# Designing a minibinder for a molybdopterin synthase subunit

The target is the molybdopterin synthase catalytic subunit of Thermosulfidibacter takaii.

Target sequence: MITSVDRLIQEVTHSSDLDNLGMILIHKGIVRGKSRSGESIKALEVRCDPEKIEELEQQFSTHPGIEFVKVIVNTGKLQVGDEIMSIVVAGRFREDVIPTFQKLLELVKQNIEEKEIT

Starting binder: SSRPSYLIVALNPRENAERDLEGDPPYLEAEYNDPDDIRFRRRGPISDEDAEEAAEFARELIRRLA

In silico complex, binder last:
Amino acid sequence: MITSVDRLIQEVTHSSDLDNLGMILIHKGIVRGKSRSGESIKALEVRCDPEKIEELEQQFSTHPGIEFVKVIVNTGKLQVGDEIMSIVVAGRFREDVIPTFQKLLELVKQNIEEKEIT
Amino acid sequence: SSRPSYLIVALNPRENAERDLEGDPPYLEAEYNDPDDIRFRRRGPISDEDAEEAAEFARELIRRLA
């Protein structure tokens, strides 16, 4: 299952002040069929603390110049081609959005545990 | 071998939105495994100038994320 980019963009535009919306960035991570060592992957087990993810989402939503933040992490046993995560940051200027997006992505990745099932 | 990722960039969504019933803004989609292997696709009516600008942002950001 992959979250629709068009629906995410609609969420941003419907909940934001359009005068303050100069950039939308979305990152999507997907389960691949091969490990870093080249072994075939049958599935990926993903775990995270949903309270920590929610806290990050709320924290970054209050950054100056940020209009919208959403973090989706899909947990459990995921198949090849399934979405692992989606991260959305939208705001006024690229100077506000890009650093916020990079830091949020870093922190979300640090809070996700992945185990490849081969 | 590497995990695929997608980066979506919509610049100036209000000014670049082409209206239908919902007013969906256009965007550039970057599918990548690493900074030197990026496939770009345009979604919706985006100008060549805006697509080139979005692609520059995507390349720079992907380098930093990798």

All structures and effects on binding are a prediction model's plausible estimates, not measurements.

## Round 1: P4R

The predicted consequence of P4R is improved binding, and the edit is kept. Proline, in the binder's first strand, only grazes the target. Arginine rests against target I30 and forms a backbone hydrogen bond with it. Proline lacks an amide hydrogen, so the gain probably reflects better strand pairing.

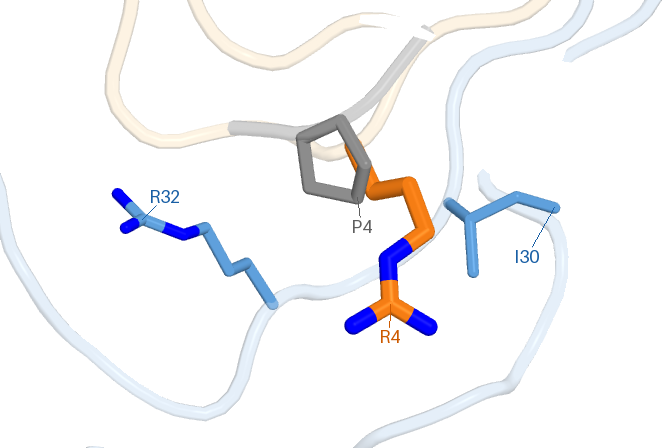
P4R beside target I30 and R32, with the old side chain gray, the new orange and target residues blue. In every panel, a dashed line is a polar contact in that particular model; the discussion ignores those that don't recur across predictions.

## Round 2: P13F

The P13F variant should bind less tightly than the best design so far, so proline stays. In the binder's first helix, P13 nestles against target L21, G22 and I24. Phenylalanine retains I24 but exchanges the others for target I9 and T13, while binder P25 loses T13. The compact ring apparently fits better.

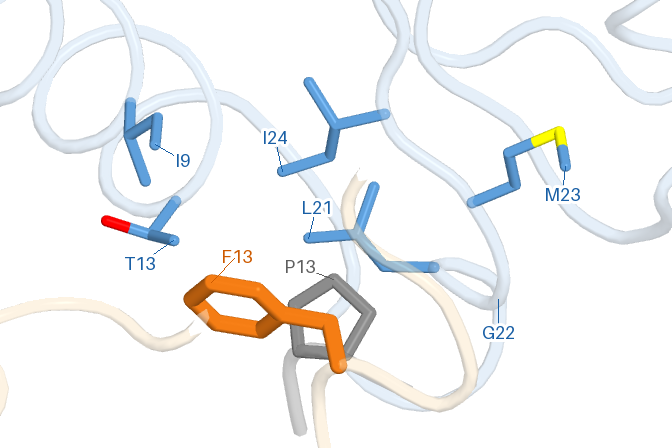
P13F among target I9, T13, L21, G22 and I24.

## Round 3: F57L

The binder is changed by F57L. Enhanced binding is predicted, and the edit is carried forward. In the second helix, phenylalanine lies against target M23 and R94. Leucine meets target I98 instead, and binder L61 shifts from target F101 to L25. A smaller aliphatic side chain may seat the helix more comfortably.

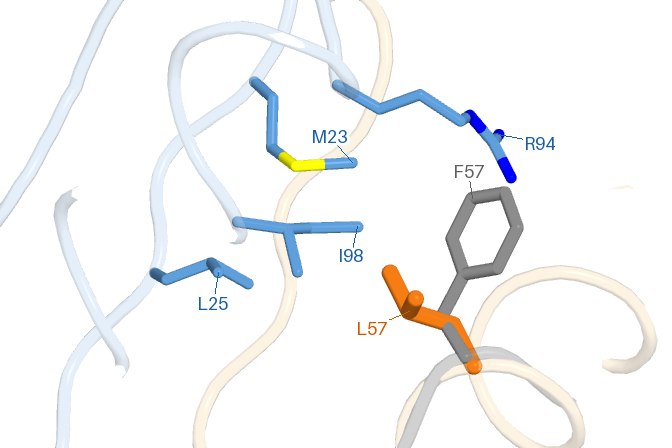
F57L near target M23, L25, R94 and I98.

## Round 4: R4P/L57F/R64E/A66L

For R4P/L57F/R64E/A66L, modelled binding is far weaker than that of the best design so far, and the set is discarded. Proline forfeits the backbone bond to target I30, and phenylalanine returns to target M23 and R94 while also touching I98. Binder position 64 remains marginal, and 66 has no lasting contact. Undoing two earlier gains probably explains much of the loss.

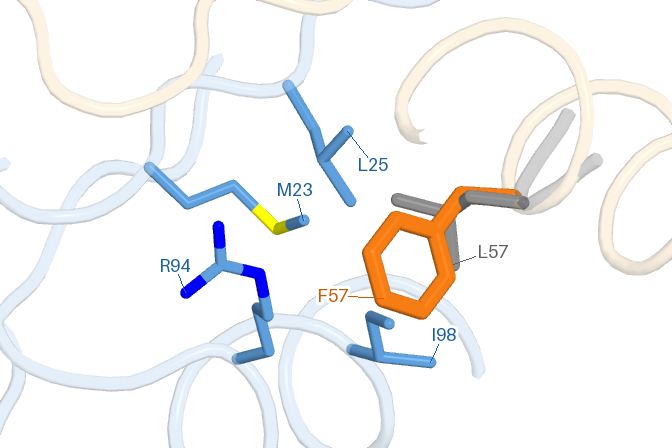
L57F near target M23, L25, R94 and I98.

## Round 5: S2A

S2A is expected to leave binding about as it is, and is not adopted. In the binder's opening loop, serine touches target S35 and hydrogen-bonds to E116. Alanine instead makes a backbone bond with target R32, possibly an even exchange.

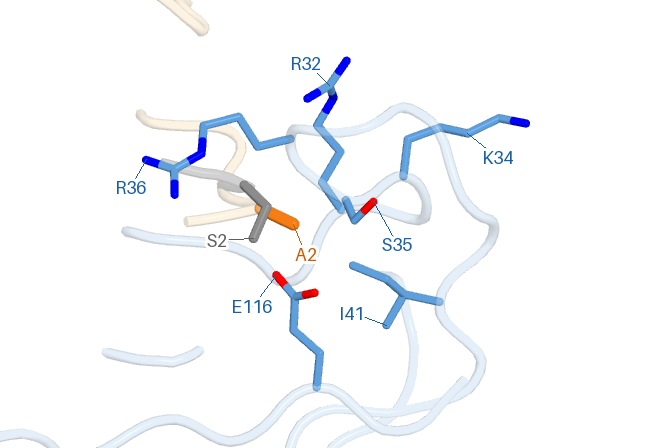
S2A with target R32, S35 and E116.

## Round 6: Y6F

With Y6F, predicted binding holds, and tyrosine stays. Either ring on the first strand lies against target K28 and I30, and the backbone bond to K28 persists. The hydroxyl seems to contribute little.

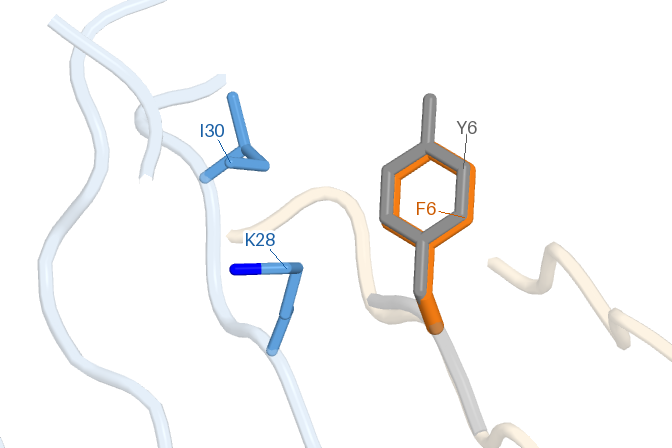
Y6F beside target K28 and I30.

## Round 7: D24R

The D24R variant should bind more tightly, and becomes the best design so far. The binder's loop aspartate touches and hydrogen-bonds to target Q10, whereas arginine finds no stable partner. Binder P25 also loses target T13. These contacts do not explain the gain.

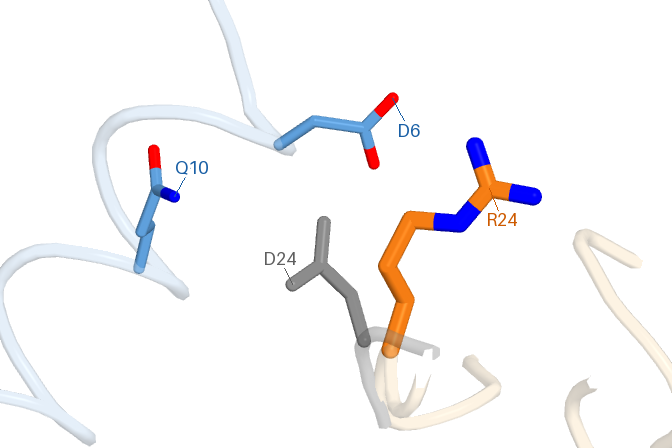
D24R with target D6 and Q10.

## Round 8: I8Y/A10I/L21A/L65I

The binder receives I8Y/A10I/L21A/L65I. What follows is a predicted enhancement, and all four edits are kept.

On the first strand, Y8 adds target K28 to isoleucine's contacts with V5 and I26. Binder I10 spans target I9, I24 and I26, where alanine reaches only I24. Both positions retain their backbone bonds. In the second helix, I65 keeps leucine's contacts with target Q102 and L105 and adds a backbone hydrogen bond to K109. Binder loop position 21 stays out of contact.

Elsewhere, binder E53 gains target R94, and binder L61 returns to target F101. Fuller coverage of hydrophobic surface is a plausible cause, but no single edit can be credited.

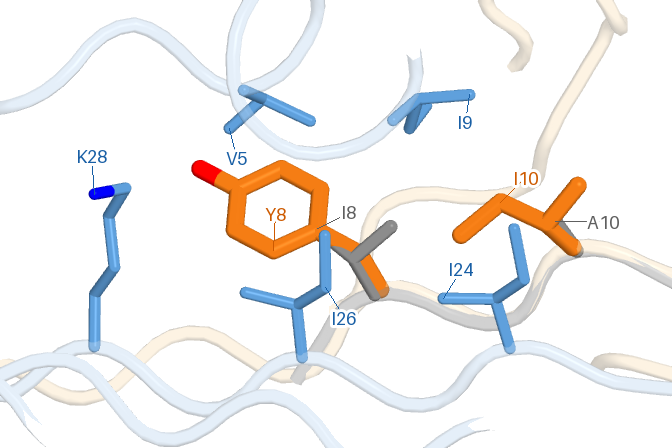
I8Y/A10I with target V5, I9, I24, I26 and K28.

## Round 9: E53T

For E53T, computed binding is on par with the best design so far, and glutamate stays. The second helix gives up its salt bridge to target R94, which threonine scarcely reaches, and binder L57 loses target M23 and I98. The contacts leave unclear why this costs so little.

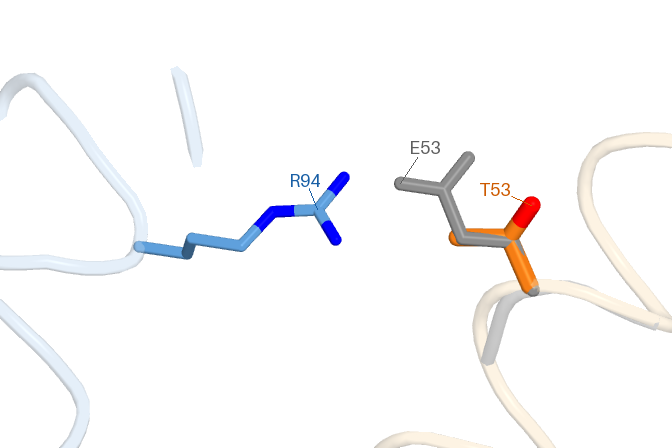
E53T beside target R94.

## Round 10: R3V

R3V is expected to leave binding much the same, and is set aside. On the first strand, arginine touches target I84 and forms a salt bridge with E114. Valine keeps I84 and adds target G29, so nonpolar contact may offset the lost charge pair.

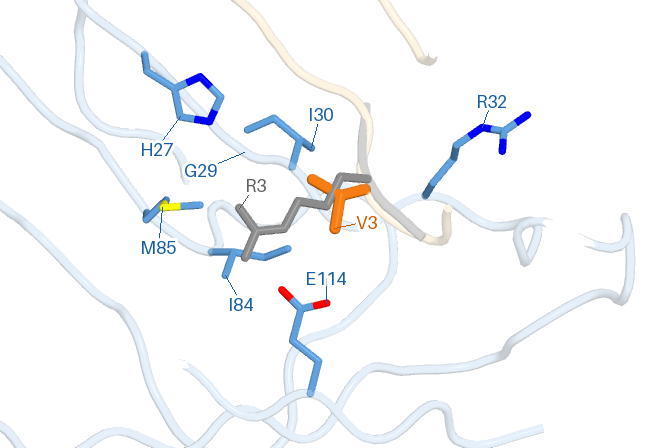
R3V near target G29, I84 and E114.

## Round 11: Y8M/L11V/Y32R/N33S

Under Y8M/L11V/Y32R/N33S, predicted binding worsens sharply, and the set is dropped. Methionine keeps target V5 and I26 but lacks tyrosine's contact with K28. Binder strand positions 11 and 32 lose their faint contacts, and loop S33 only brushes target R32, against which asparagine rests. Binder R4 and Y6 also stop packing against target I30. Looser packing along the first strand may be responsible, though the edits cannot be separated.

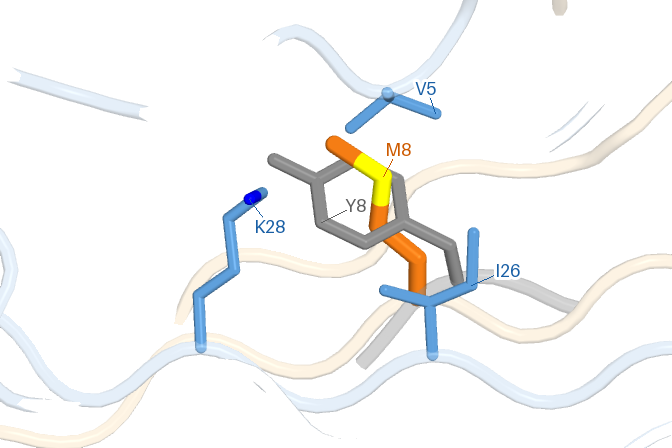
Y8M with target V5, I26 and K28.

## Round 12: S2A

The S2A variant, now in a later background, should bind about as well as the best design so far. Both residues touch target E116 and share a backbone bond with target R32. Alanine loses only the hydrogen bond to E116, which again appears dispensable. Serine remains.

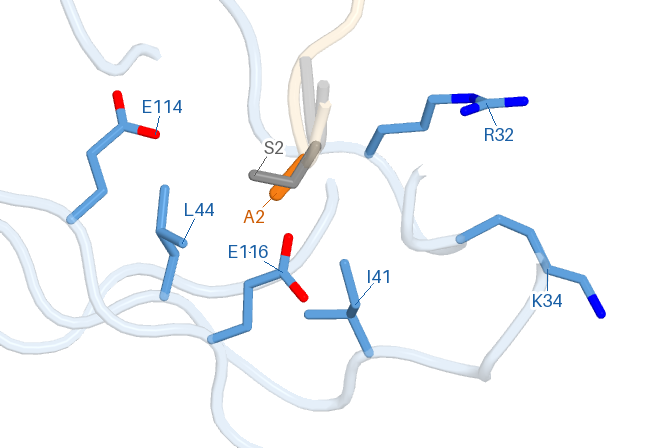
S2A with target R32, E114 and E116.

## Round 13: R14K

The binder is changed by R14K, with no net effect predicted, so arginine stays. From the first helix, either residue leans on target L18 and forms a salt bridge with D19. A long, positively charged side chain seems sufficient.

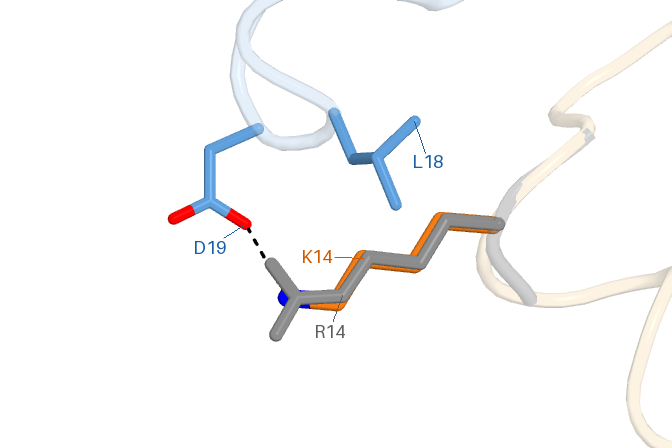
R14K beside target L18 and D19.

## Round 14: R3Y/Y6D/I10D/L61Q

For R3Y/Y6D/I10D/L61Q, modelled binding is far weaker than that of the best design so far, and none of the edits is kept. Binder Y3 spreads over target G29, I30, I84, M85 and E114 but loses the salt bridge. Binder D6 and D10 keep their backbone bonds, yet the former stops packing against target K28 and I30, and the latter against I9 and I26. Binder Q61 leaves target F101 for Q102.

Placing charged or polar groups against hydrophobic surface probably outweighs tyrosine's added contacts, although each edit's share is unknown.

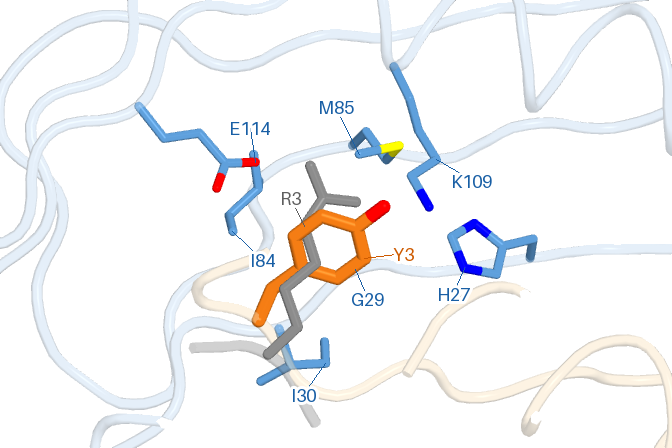
R3Y among target G29, I30, I84, M85 and E114.

## Round 15: E53G

E53G is expected to leave binding essentially unchanged, and is not taken up. Glycine removes both the packing and the salt bridge with target R94. Together with E53T, this suggests the pair contributes little, perhaps because water competes for both charges.

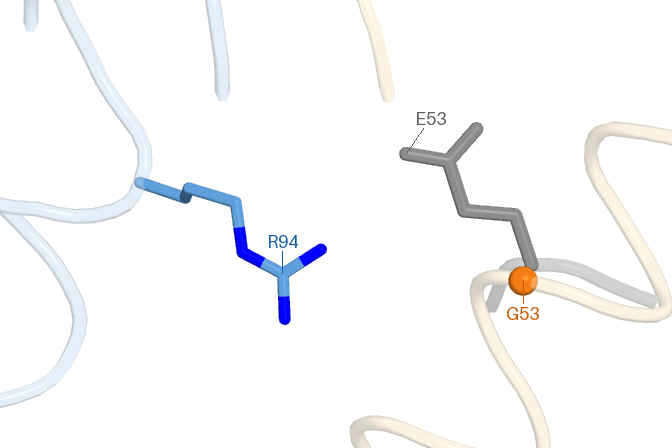
E53G beside target R94.

## Round 16: Y6F

When Y6F is repeated, predicted binding holds, and tyrosine remains. Phenylalanine keeps the backbone bond to target K28 and the contact with I30, while trading packing against K28 for a backbone hydrogen bond to target H27. Again the hydroxyl looks optional.

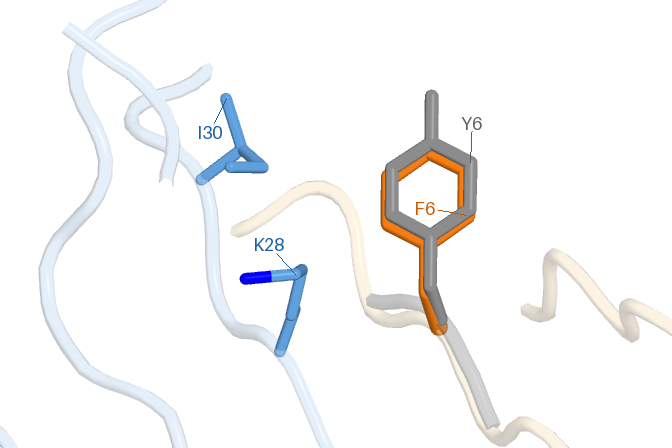
Y6F with target K28 and I30.

## The resulting design

The best design overall carries P4R/I8Y/A10I/L21A/D24R/F57L/L65I and is predicted to bind far better than the starting binder.

Final sequence: SSRRSYLYVILNPRENAERDAEGRPPYLEAEYNDPDDIRFRRRGPISDEDAEEAAELARELIRRIA

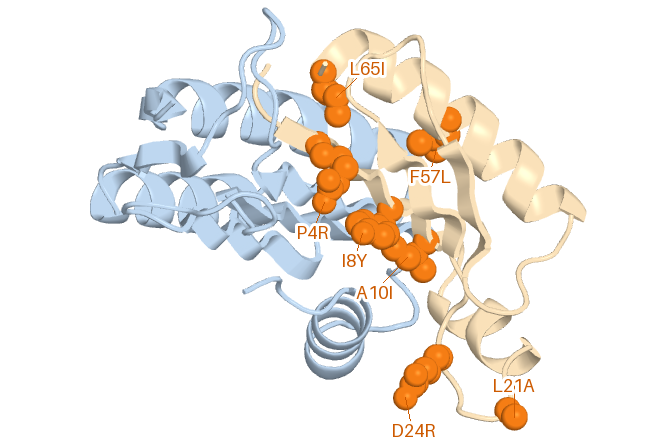
The final complex, with the target pale blue, the binder pale orange and side chains that differ from the start as orange spheres.

## What this target wants from a binder

The predictions favor a binder strand whose positions 4, 6, 8 and 10 pair with the backbone of target I30, K28, I26 and I24. Position 4 appears to need a free backbone amide, and 6 accepts tyrosine or phenylalanine. Tyrosine at 8 and isoleucine at 10 are favored, though only as part of a group.

In the binder's helices, the predictions prefer proline at 13 and leucine at 57, with hydrophobic residues at 61 and 65 facing target F101 and L105. Either arginine or lysine suits binder position 14. Arginine is preferred to aspartate at binder position 24, for unclear reasons, while the side-chain polar contacts at 2, 3 and 53 appear individually replaceable.

The predictions argue against proline at binder position 4 and phenylalanine at 13 or 57. On the less direct evidence of combined edits, they also disfavor thinning the strand's packing, or introducing aspartate at 6 and 10 and glutamine at 61.